The target is YxiS, from Bacillales: MDNKSVEELIIKKYQDGEKTMIRLFVEWCRNHQLDPHMVYHLAYPEQEKNSILIEILEEIDQQDPLKIPDHTLLEVLQYFGNDELAFVVVDLIEKKSRRS

The starting binder is a nanobody: EVQLVESGGGVVQPGGSLRLSCAASGFTLDGGGLHWVRQAPGKGPEWVSSIFLISFFTLYADSVKGRFTISRDNSKNTLYLQMNSLRPEDTALYYCARTLSVISYRALLQGLVDYSSQGTLVTVSS

Backbone model:
């Protein structure tokens, strides 16, 4: 395997990890009847719509839903350094659970 | 009267440890978040860590992950920040904040909090 093939494999694994993270986030949003675009925008209001997010939403319409525990999503978001999205997710969990 | 009062600051050598405390009085800690924020000399505020009071989830800034631990004493209205492996760049005024509803920590840094403490100085130097 030459150096270019190894570099391509590493890039693919990184891209697959980010896609997996965003898929978990989208599934979690589905579990909670939240719009993933809206939640993502709360964390990153300066950014355009994420192309990976759009791709995953097109794919998910054709698949059975997955249940994603809160702690699983938060661990993955923090592992990838998405602290702003993790913060928004936890704040949404707290608001849903808060007594009125 | 509603108050957050912090303590535990001081001077410590690089590699050392400190534990900061933030005591809450005049309100109950029955939801929302408690946060540590720091401000180094000549710099803007930096979010450090948060603990959420219903879920007990904790979040850490990348700069402190693996070195700092946020916790709460269930028998007291007290928030702690255990700081290990301290570095000179951790030198800052540390204060705690209480939020009932905050969408992002950027809003926290803009002072959009329900309550905050005045701060305790941590100096990491030889």

The site is mostly helical. Target Leu74, Ala86, Phe87 and Val90 form a nonpolar patch, bordered by acidic Asp83, Glu84, Asp91 and Glu94 and by basic Arg98. Residues are numbered sequentially along each chain, not by an antibody scheme.

Nothing here is measured; all structures and binding effects are computational predictions. Each variant is built on and compared with the best design so far, called the template.

## Variant 1: S50Y

Predicted binding goes down sharply with S50Y. Binder Ser50 only grazes target Phe87, and with tyrosine there the nanobody cannot be placed reliably. The likely inference is that a large ring has no room at this position.

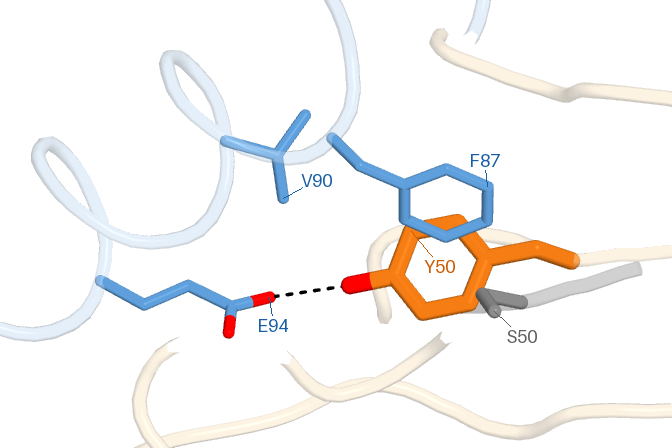
S50Y, with the old side chain gray, the new one orange, and target Phe87, Val90 and Glu94 blue. The close-ups each come from a single predicted structure, whose polar contacts are dashed; the text goes by what most predictions agree on, which may be fewer bonds.

## Variant 2: S55Y

The modelled complex bearing S55Y is about as tight as the template's. Binder Ser55 hydrogen-bonds to target Glu94, whereas tyrosine bonds to target Asp70 and rests against Leu74. Other contacts rearrange too, and the gains and losses may cancel. Serine stays.

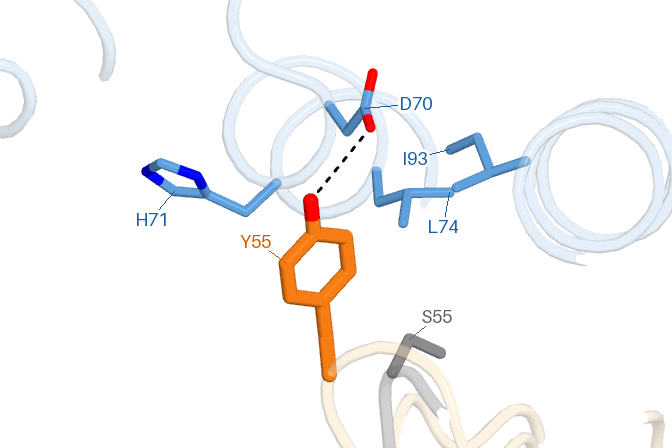
S55Y near target Asp70, His71, Leu74 and Ile93, with the old binder laid onto the new pose.

## Variant 3: S101W

For S101W, the prediction is essentially no effect on binding. Binder Ser101 brushes target Asp91 and Lys95, while tryptophan lies against Lys95 and Arg98. Added contact need not bring an advantage, and the template is unchanged.

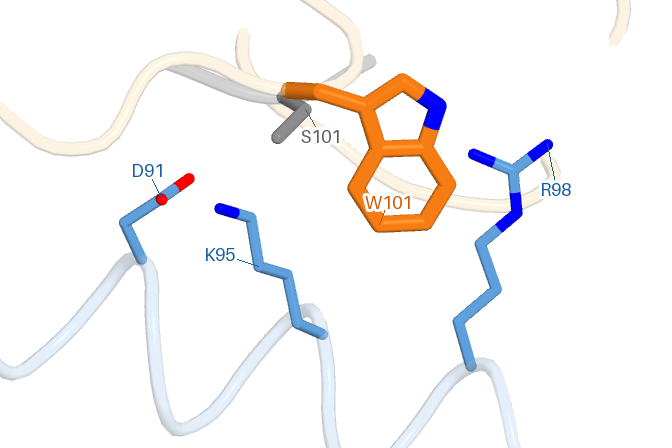
S101W with target Asp91, Lys95 and Arg98.

## Variant 4: Y105I

Between Y105I and the template, the predicted advantage goes to the variant. Both side chains contact target Asp83, Glu84 and Phe87, but binder Ile105 adds a backbone hydrogen bond to Glu84. The smaller residue may let the loop settle better, outweighing the loss of binder Leu100's backbone bond to target Arg98. Y105I is carried forward.

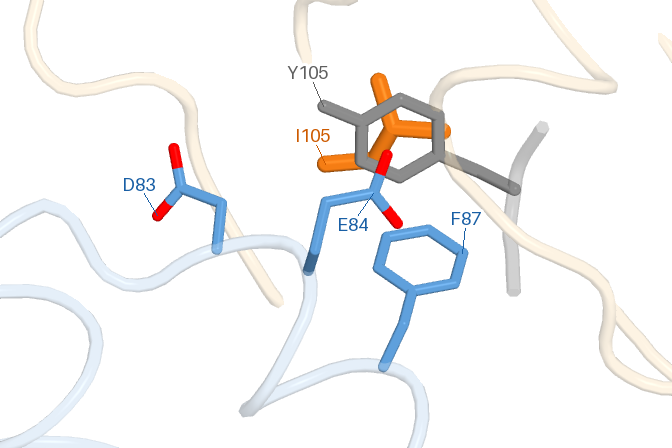
Y105I with target Asp83, Glu84 and Phe87.

## Variant 5: S104M

With S104M, computed binding comes out weaker than for the template. Binder Ser104 lightly touches target Glu84 and Phe87, but methionine finds no lasting partner. Contacts around Phe87 shift, binder Ile105 leaves target Asp83, and binder Tyr60 loses a backbone hydrogen bond to target Gln78. The cost may therefore be indirect.

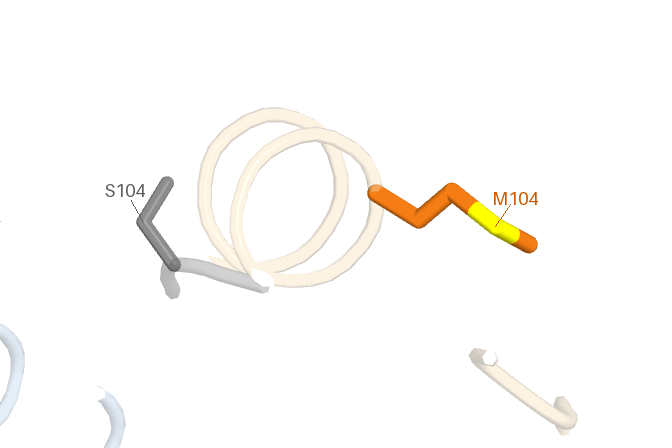
S104M, with the old binder laid onto the new pose and no target residue near enough to draw.

## Variant 6: F52Y

Predicted binding stays put with F52Y. Binder Phe52 sits against target Phe87, Val90 and Glu94. Tyrosine gains a hydrogen bond to target Asp91 but gives up Phe87, apparently an even trade. The template keeps phenylalanine.

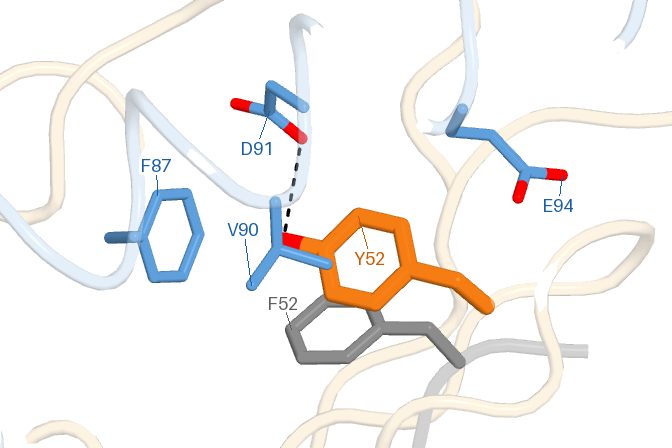
F52Y with target Phe87, Val90, Asp91 and Glu94.

## Variant 7: F52I, V102A and I103L

The complex bearing F52I, V102A and I103L is expected to be far looser than the template's. In the template, binder Phe52 covers part of the nonpolar patch, Val102 meets target Asp91, and Ile103 skims target Phe87. The variant has no dependable binding geometry. Lost packing is plausible, but no single change can be blamed.

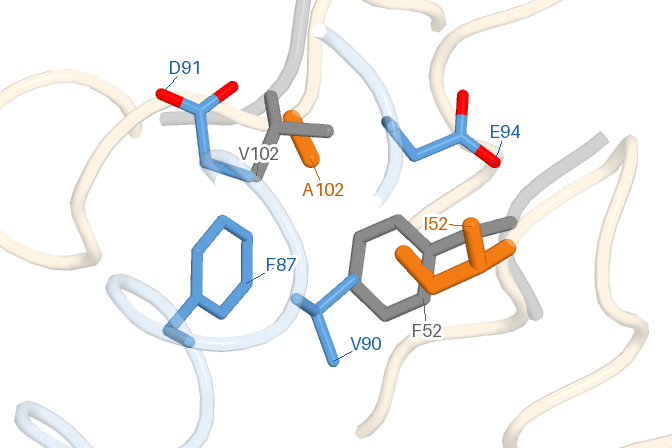
F52I and V102A with target Phe87, Val90, Asp91 and Glu94.

## Variant 8: L59T

For L59T, the prediction is greatly reduced binding. Binder Leu59 nestles among target Gln78, Ala86, Phe87 and Val90, and no convincing complex emerges with threonine. This shorter, more polar side chain probably cannot fill that largely hydrophobic space.

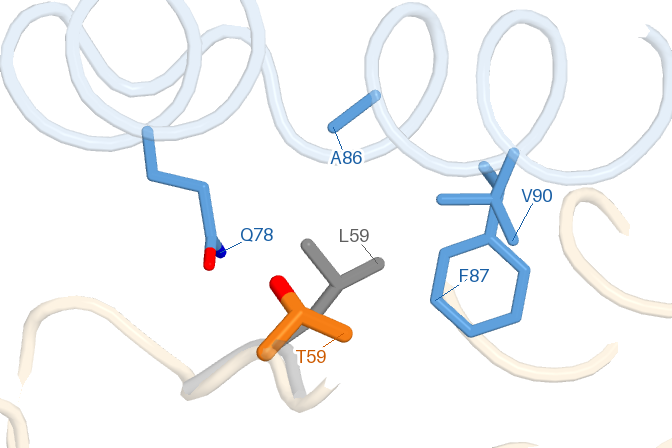
L59T laid onto the template's pose, with target Gln78, Ala86, Phe87 and Val90.

## Variant 9: L59S

Between L59S and the template, the predicted advantage lies heavily with the template. Serine is smaller still, and the binder's placement is again uncertain. Both changes at this position suggest that leucine's nonpolar reach toward target Phe87 and Val90 matters.

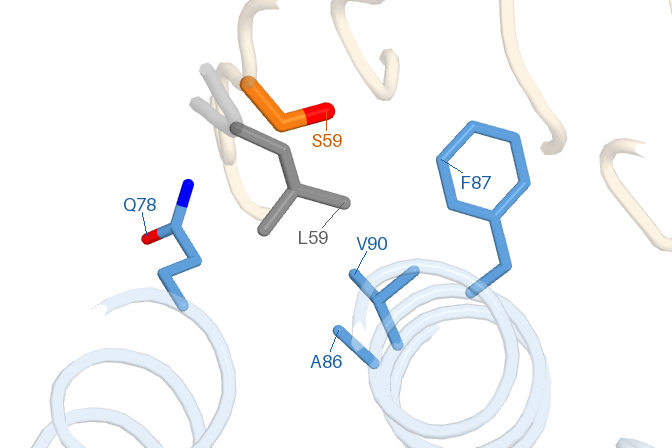
L59S with target Gln78, Ala86, Phe87 and Val90.

## Variant 10: I105F

With I105F, modelled binding comes out weaker. Phenylalanine still meets target Glu84 and Phe87, but lacks isoleucine's contact with Asp83 and its backbone hydrogen bond to Glu84. Binder Tyr60 also loses its bond to target Gln78. Like tyrosine earlier, this aromatic residue seems to fit less well than isoleucine.

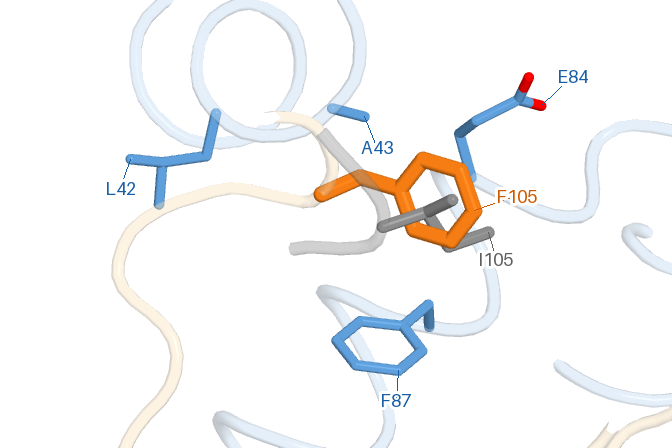
I105F near target Leu42, Ala43, Glu84 and Phe87, with the old binder laid onto the new pose.

## Variant 11: L108D

Predicted binding falls steeply with L108D. Binder Leu108 leans on target Phe87, and the aspartate variant finds no trustworthy orientation. A carboxylate is costly to strip of water, which probably makes it a poor partner for that ring.

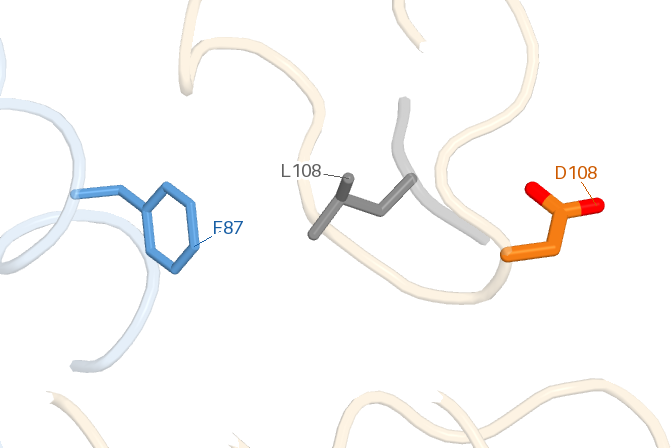
L108D laid onto the template's pose, with target Phe87.

## Variant 12: F57N, V102Y and I105N

The complex bearing F57N, V102Y and I105N is predicted to be much looser. In the template, binder Phe57 lies over target Leu74 and Val90, Val102 meets target Asp91, and Ile105 adjoins target Phe87. The variant cannot be positioned with confidence. The asparagines may sacrifice nonpolar packing and the tyrosine may crowd its neighbours, but these effects cannot be separated.

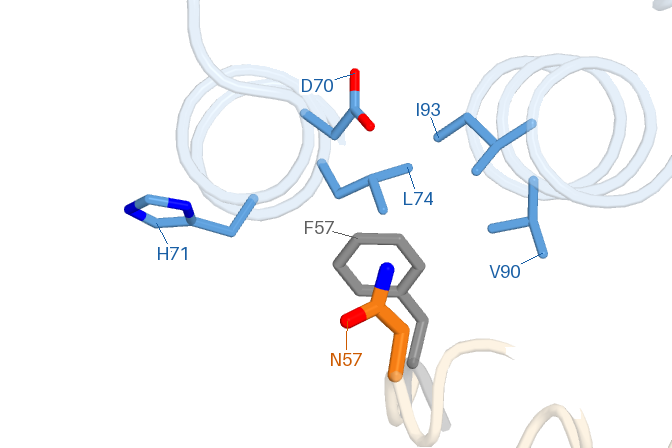
F57N laid onto the template's pose, with target Asp70, His71, Leu74, Val90 and Ile93.

## Variant 13: G31N, I54Y and F57W

For G31N, I54Y and F57W together, the prediction is reduced binding. Binder Asn31 makes fuller contact with target Arg98 than glycine does, and binder Tyr54 meets target Glu94 through a backbone hydrogen bond instead of packing. Binder Trp57 loses target Ile93, and binder Tyr60 loses its bond to target Gln78. Which change is responsible remains open.

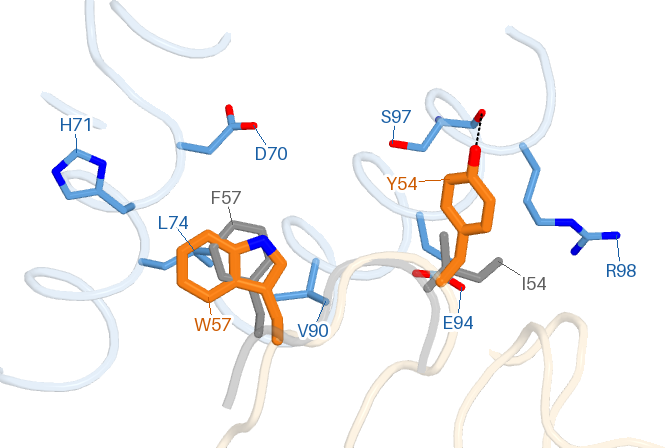
F57W and I54Y with target Asp70, His71, Leu74, Val90, Glu94, Ser97 and Arg98.

## Variant 14: F57I

Between F57I and the template, computed binding favors the variant. Binder Phe57 spreads across target Asp70, His71, Leu74, Val90 and Ile93, whereas isoleucine touches only Leu74 and Val90. A compact aliphatic group may suit those side chains better, though the contacts alone do not explain the gain. F57I joins Y105I in the template.

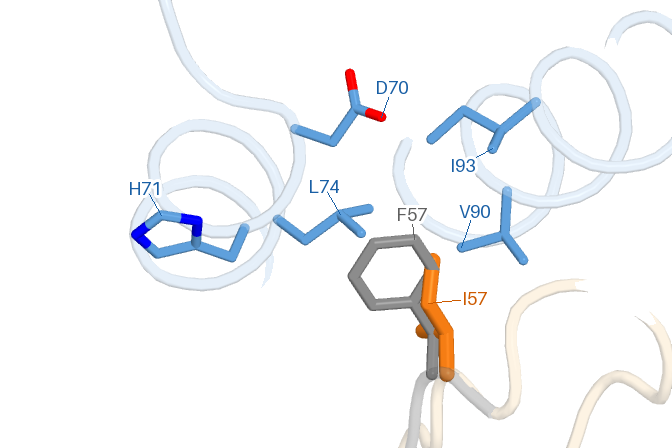
F57I with target Asp70, His71, Leu74, Val90 and Ile93.

## Variant 15: G32D

With G32D, predicted binding comes out weaker. Binder Gly32 makes only marginal contact with target Glu94 and Arg98. Aspartate brings a negative charge close to target Asp91, and binder Val102 loses contact with that same residue. Repulsion is the likely cause.

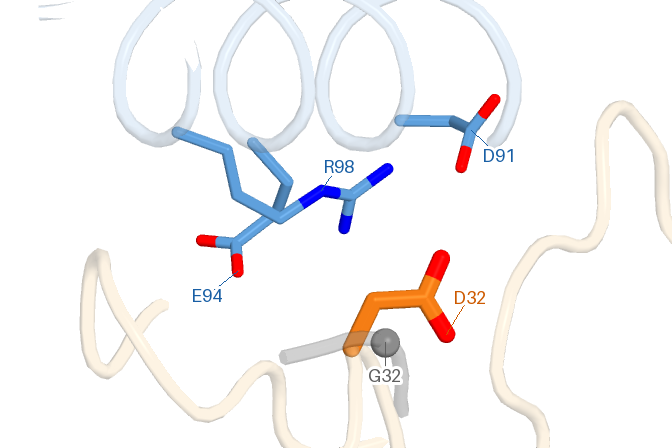
G32D with target Asp91, Glu94 and Arg98.

## Variant 16: S50T, L100E and S101E

Predicted binding goes up with S50T, L100E and S101E. Binder Thr50 rests on target Phe87, as serine does in the current template. Neither glutamate makes a persistent target contact, and binder Ile54 loses a backbone hydrogen bond to target Glu94. The contacts do not explain the improvement, and the changes are carried forward as a group.

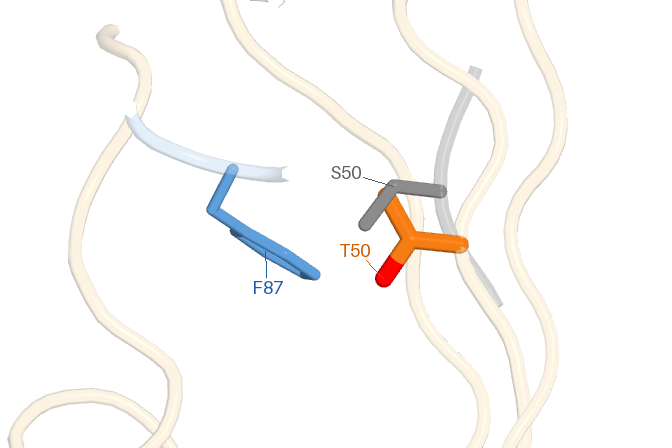
S50T with target Phe87.

## The final design

The best design carries S50T, F57I, L100E, S101E and Y105I. Its predicted binding is far better than the starting nanobody's, and its interface is modelled with moderate confidence.

Its sequence is: EVQLVESGGGVVQPGGSLRLSCAASGFTLDGGGLHWVRQAPGKGPEWVSTIFLISFITLYADSVKGRFTISRDNSKNTLYLQMNSLRPEDTALYYCARTEEVISIRALLQGLVDYSSQGTLVTVSS

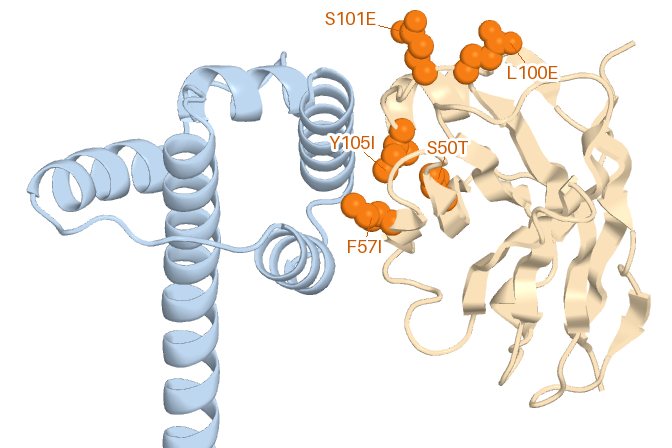
The final complex, with the target pale blue, the binder pale orange, and side chains that differ from the start as orange spheres.

## What YxiS wants from a binder

The predictions favor closely fitted nonpolar cover over target Leu74, Phe87 and Val90. Binder Trp47, Phe52, Ile57, Leu59 and Ile105 supply much of it. Isoleucine is preferred to phenylalanine at binder positions 57 and 105, position 52 accepts phenylalanine or tyrosine, and position 50 appears to need a small residue.

Polar contacts surround this core in the model. Binder Ser55 hydrogen-bonds to target Glu94, and binder Lys65 to the backbone of target Gln78. Target Glu84 takes a backbone hydrogen bond from binder Ile105 and a salt bridge from binder Arg106, although no variant tests Lys65 or Arg106.

On the binder, the predictions argue against small polar residues at 59, tyrosine at 50, methionine at 104, and aspartate at 32 or 108, where it would face an acidic or aromatic part of the target.